# Mutating a nanobody against rubrerythrin

Target, rubrerythrin: MIKKYSKLMIEEITSADNYINMACKMKSTDEETAENFFEMAKQELHHKDILDHALKNIIDECEDENKAEAMNVIYDFMKDIIADMEAPVLAKMKTFN

Starting nanobody, numbered sequentially like the target: QVQLQESGGGLVQPGGSLRLSCAASGSITDDDIVGWYRQAPGKQREPVAISLTTRITNYAEPVKGRFTISRDNAQNKVYLQMNSLKPEDTAVYYCWLFDDETLEFSWGQGTQVTVSS

The two are predicted to dock like this:
Amino acid sequence: MIKKYSKLMIEEITSADNYINMACKMKSTDEETAENFFEMAKQELHHKDILDHALKNIIDECEDENKAEAMNVIYDFMKDIIADMEAPVLAKMKTFN
Amino acid sequence: QVQLQESGGGLVQPGGSLRLSCAASGSITDDDIVGWYRQAPGKQREPVAISLTTRITNYAEPVKGRFTISRDNAQNKVYLQMNSLKPEDTAVYYCWLFDDETLEFSWGQGTQVTVSS
Repeated sequence: MIKKYSKLMIEEITSADNYINMACKMKSTDEETAENFFEMAKQELHHKDILDHALKNIIDECEDENKAEAMNVIYDFMKDIIADMEAPVLAKMKTFN
Repeated sequence: QVQLQESGGGLVQPGGSLRLSCAASGSITDDDIVGWYRQAPGKQREPVAISLTTRITNYAEPVKGRFTISRDNAQNKVYLQMNSLKPEDTAVYYCWLFDDETLEFSWGQGTQVTVSS
């Protein structure tokens, strides 16, 4: 289910981006609410990490060497896409602190 | 099992362009993952391009900016537009389709691309 997990990870990153944008917007006017949104963004990125680990386990449990090799190629391409989407979220989170 | 057939290979000069086509015998949906790999004589096969969806694609580093994967799900076709071709792009190019439900791959027979002066 490589595509299903990839889609779920993208959704977690999108949610994290929404939360960090709200945190940054509110920091100067409502610091407590801003901190709560920052924590929510961290939780969504943790959900993405859980999904990534689960997907890697599915690939690692594949007994067919040729299928496993091909799935690892798909996984590596997907990781590049995920990293590119995640990078601006992480940059905003560093700026928030 | 989906059958895949590549076409569009040939001999081209460095700097030239080719468009590879891959026809599928069954339906290609936006849930299918499709891609291309290549293999030069005496070398390991290597990934070239992947399409996770019609809009989400990625490329191997040597071809980024020069190659574009696309798909026409209505016609059950996958394409690889290859621009600025170099001698090191010489290989047999294979399309593939991955069924995310069954975790099964379908592979084409390959089409030869030769980049030479």

All structures here are predicted, and every binding verdict is computed from them rather than measured.

## D31E, Y59R and L103M

Q: How do D31E, Y59R and L103M rate for binding against the starting nanobody, the first template?

A: Beneficial, by prediction, so this mutant becomes the template. In CDR1, D31 only grazes target K3, whereas the longer E31 forms a salt bridge with target K7. In CDR3, M103 turns marginal contacts into packing on target M1 and a backbone hydrogen bond to K67. CDR2 position 59 skims target F77 either way. No mutation can be credited alone.

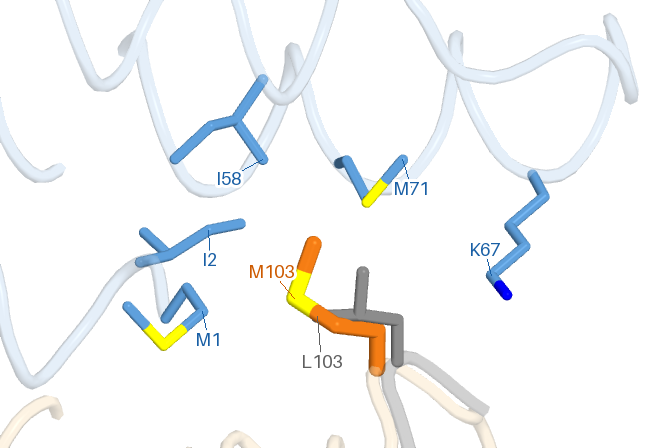
L103M near target M1, I2, I58, K67 and M71, with the old side chain gray, the new one orange and target residues blue. Dashes in these pictures mark polar contacts in a single prediction; only those that persist from model to model count as bonds in the text.

## L52Q

Q: Does L52Q in CDR2 make the nanobody less effective at binding?

A: No, it is predicted to be about equally effective, and the template stays. Q52 keeps the backbone hydrogen bond to target K3 and adds packing on F77 and M78. A polar amide may gain little against these nonpolar side chains.

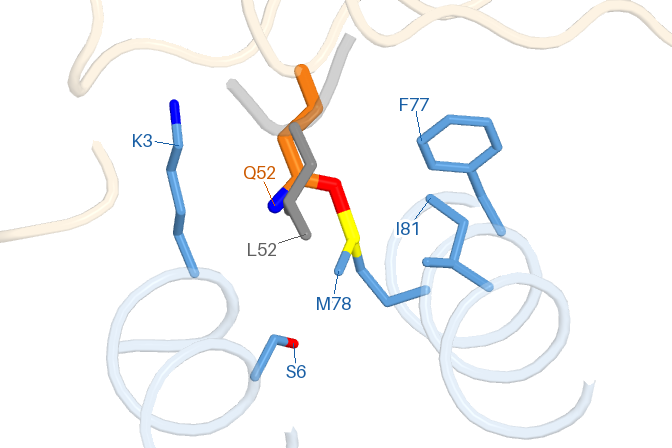
L52Q near target K3, F77 and M78.

## L52Y

Q: Is binding diminished in the L52Y mutant?

A: No, predicted binding is enhanced, and Y52 is carried forward. In place of leucine's backbone bond to target K3, tyrosine packs on target I74, M78 and I81 and hydrogen-bonds to the backbone of I74 and M78. A ring with a polar tip appears to suit this helical surface, though contacts also shift elsewhere.

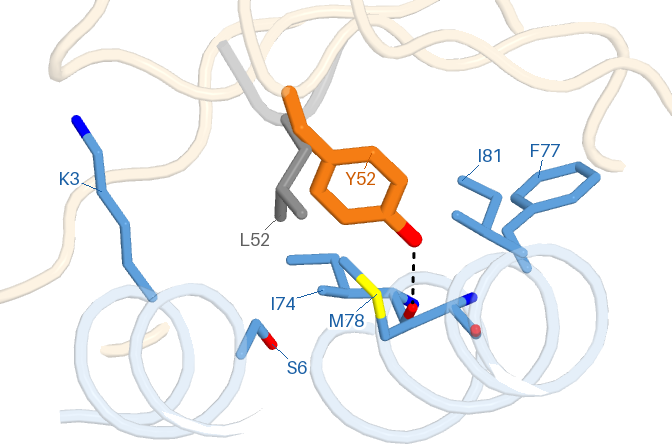
L52Y near target I74, F77, M78 and I81.

## E31D, N58D and M103A

Q: With E31D, N58D and M103A, is the mutant a stronger or weaker binder than the template?

A: A weaker one, by prediction, so it is dropped. In CDR2, D58 still packs on target F77 and I81, but loses asparagine's hydrogen bond to the F77 backbone and puts negative charge near target D80. A103 gives up packing on target K67 and M71, leaving a backbone bond to K67. Position 31 only brushes target K3 in both models. Repulsion and lost packing could each contribute.

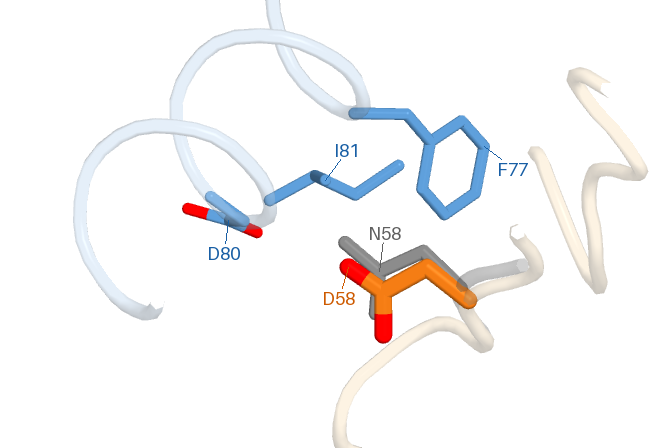
N58D near target F77, D80 and I81.

## E31Y, F98L and E104I

Q: Does the mutant with E31Y, F98L and E104I gain or lose affinity?

A: It loses a great deal of predicted affinity and is discarded. In CDR3, F98 packs on target A70 and I74, while the smaller leucine reaches only I74. I104 largely loses glutamate's contact with target K67, and Y31 stays marginal near target K3. Thinner coverage of the helix is a plausible cause, but no mutation is isolated.

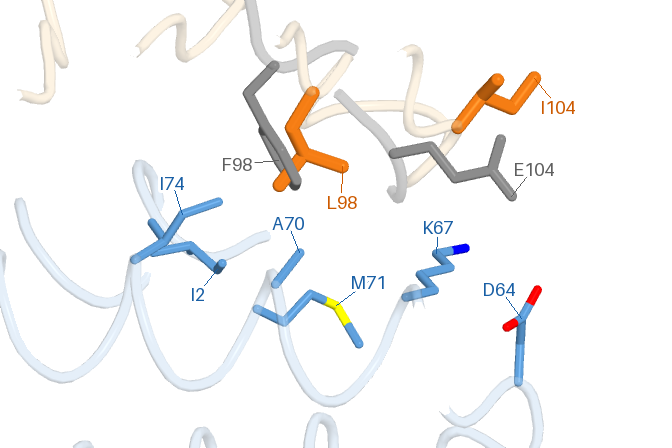
F98L and E104I near target K67, A70, M71 and I74.

## M103L

Q: Could you say whether M103L is favorable for binding?

A: It is predicted to be neutral, so M103 stays. Methionine packs on target K67 and M71; leucine packs on M1 and M71 and bonds to K67 through the backbone. Either medium-sized hydrophobic side chain seems adequate.

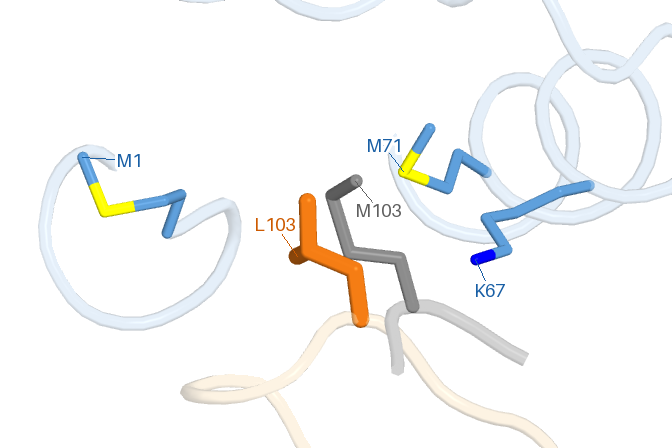
M103L near target M1, K67 and M71.

## T57I

Q: How does T57I in CDR2 rate for binding?

A: Harmful, according to the prediction, and the template is unchanged. Threonine only grazes target I81, and isoleucine makes no lasting target contact. So small a difference does not explain the loss.

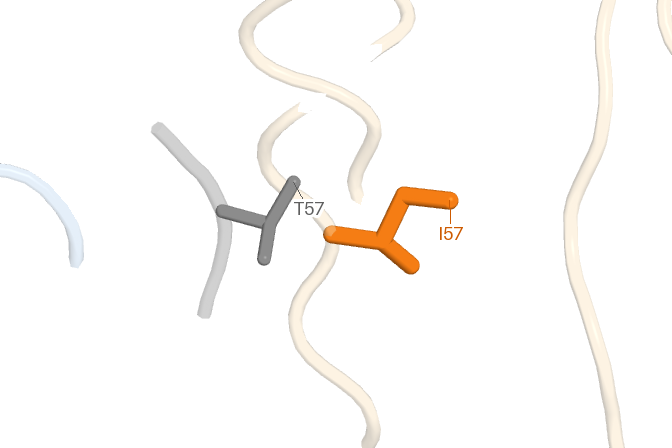
T57I, with no target residue close enough to draw.

## E104L

Q: Does E104L make the nanobody less effective at binding?

A: No, modelled binding is about equal, and E104 stays. Glutamate packs on target K67, while leucine packs on both N66 and K67. Nonpolar contact apparently compensates for the lost charge.

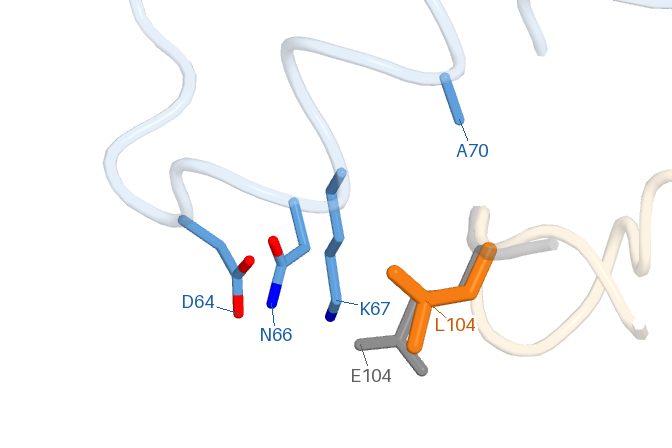
E104L near target N66 and K67.

## Y52F, R55G and R59Y

Q: Is binding diminished by Y52F, R55G and R59Y together, all in CDR2?

A: Yes, predicted binding is diminished, and the mutant is set aside. Lacking the hydroxyl, F52 loses the hydrogen bonds to the target backbone and packs only on I74, no longer on M78 or I81. Position 55 has no stable target contact in either form, and 59 still skims target F77. The hydroxyl is the likeliest cause, though glycine could also loosen the loop.

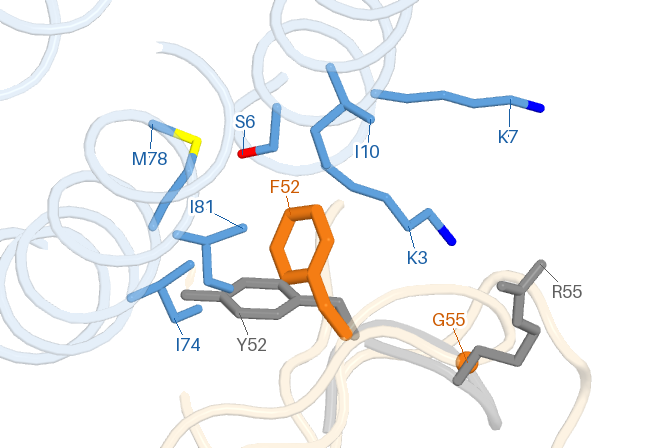
Y52F and R55G near target I74, M78 and I81.

## I56W, D100Q and F105V

Q: Do I56W, D100Q and F105V give a stronger or weaker binder?

A: A far weaker one in the prediction, so the template stands. In CDR2, I56 hardly reaches target I81, whereas W56 packs on S6, K7, I10 and I81. In CDR3, Q100 extends hydrogen bonding from the backbone of target M1 to I2 and K3, but loses aspartate's charge and its packing on M1. V105, like phenylalanine, rests on target A70. The added contacts leave the loss unexplained, although the charge at 100 may matter.

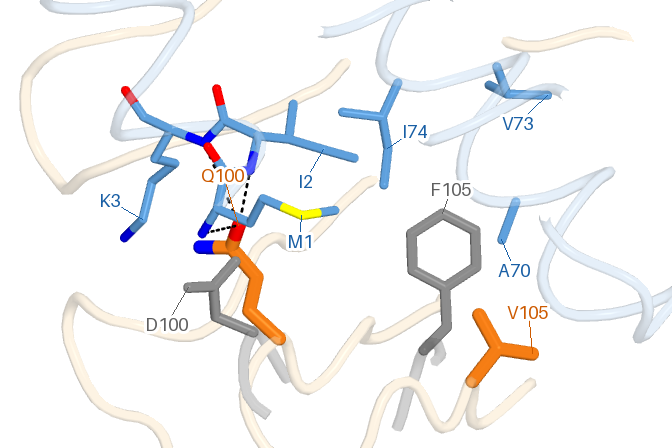
D100Q and F105V near target M1, I2, K3 and A70.

## I33W

Q: Does the I33W mutant gain or lose affinity?

A: Predicted affinity falls sharply, and I33 stays. This CDR1 isoleucine packs on target K3 and I74. Tryptophan hydrogen-bonds to target S6 and packs on S6, I74, M78 and I81, but the nanobody's Y52 loses its bond to the I74 backbone. The bulky ring probably crowds the patch that Y52 occupies.

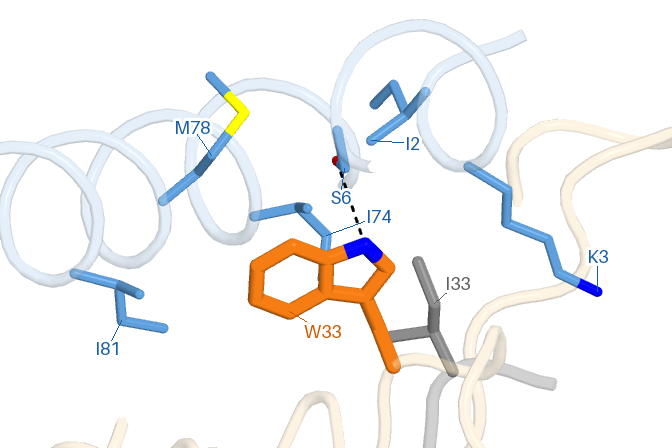
I33W near target K3, S6, I74, M78 and I81.

## R59Y

Q: Is R59Y on its own favorable for binding?

A: Yes, it is predicted to be favorable, and this mutant becomes the template. Both residues only skim target F77, so direct contact does not explain the gain. Elsewhere, the nanobody's I50 picks up target V73, D100 bonds to the target K4 backbone and M103 reaches target I58, while other contacts disappear. Restoring the original tyrosine may subtly reseat the nanobody.

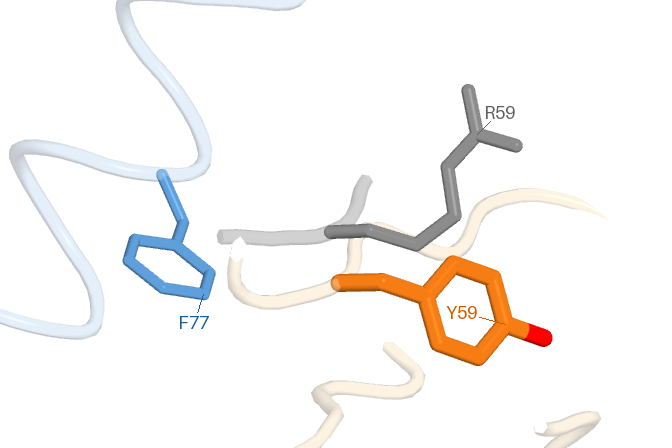
R59Y near target F77.

## D32F

Q: How does D32F in CDR1 rate for binding?

A: Neutral, by prediction, so D32 stays. Aspartate and phenylalanine both merely brush target K3, suggesting that this side chain contributes little.

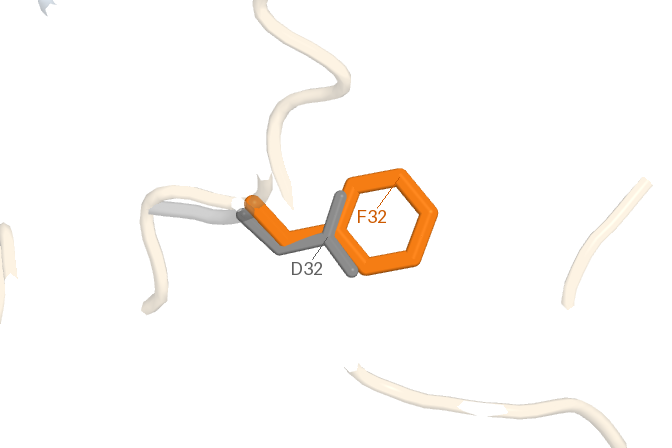
D32F, with no target residue close enough to draw.

## Y59L

Q: Does Y59L make the nanobody less effective at binding?

A: Yes, it is expected to be less effective, and Y59 stays. Contact with target F77 remains marginal, while the nanobody's framework R71 now lies near the like-charged target K3. Tyrosine outperforms both leucine and arginine here, perhaps by supporting CDR2's shape.

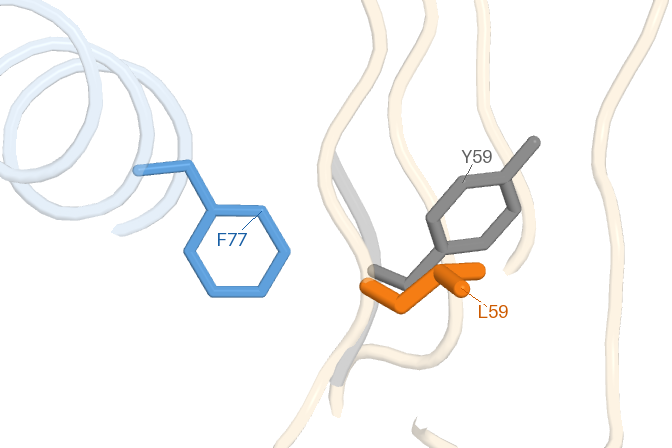
Y59L near target F77.

## D100T

Q: Is binding diminished in the D100T mutant?

A: Yes, predicted binding is greatly diminished, and D100 stays. Aspartate packs on target M1, I2 and K3 and hydrogen-bonds to the backbone from M1 through K4. With threonine, no reliable bound arrangement emerges, so its contacts are unknown. A carboxylate probably suits the exposed backbone NH groups where the target's first helix begins.

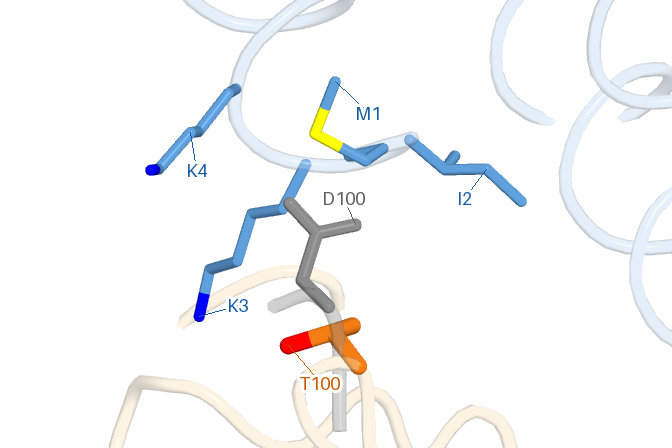
D100T near target M1, I2, K3 and K4.

## E31K

Q: Is the E31K mutant a stronger or weaker binder than the template?

A: Neither; it is predicted to bind about equally, and E31 stays. Lysine loses the salt bridge with target K7 and only grazes K3. Tolerance of this charge reversal suggests that the bridge is worth little.

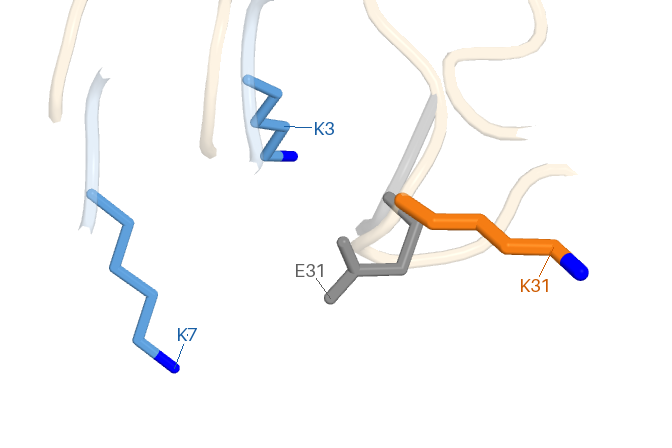
E31K near target K3 and K7.

## The best design

The final template: QVQLQESGGGLVQPGGSLRLSCAASGSITDEDIVGWYRQAPGKQREPVAISYTTRITNYAEPVKGRFTISRDNAQNKVYLQMNSLKPEDTAVYYCWLFDDETMEFSWGQGTQVTVSS

It differs from the start by D31E, L52Y and L103M. Its predicted binding is far better, with moderate confidence in the modelled interface.

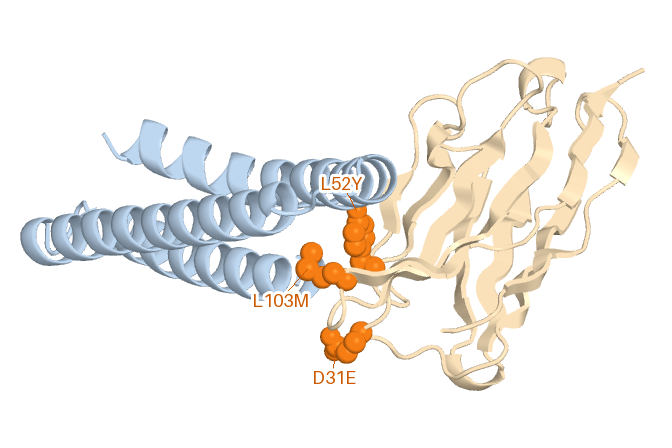
The final complex, with the target pale blue, the nanobody pale orange and the side chains that differ from the start as orange spheres.

## What this target wants

The predictions favor a binder that grips the target's N-terminal backbone and covers its hydrophobic helical face from A70 to I81. Aspartate at nanobody position 100 serves the first role. Tyrosine at 52 serves the second, combining packing with hydrogen bonds, alongside a compact I33, the aromatic W96, F98 and F105, and a neutral N58.

They also favor T57 and Y59, for reasons the contacts leave unclear. Position 103 accepts methionine or leucine, and 31, 32 and 104 tolerate the single mutations tried.

The predictions argue against tryptophan at 33 and threonine at 100. Less certainly, since these come in combinations, they discourage removing the Y52 hydroxyl, shrinking F98 or placing an acid near target D80. More contacts alone do not ensure better predicted binding.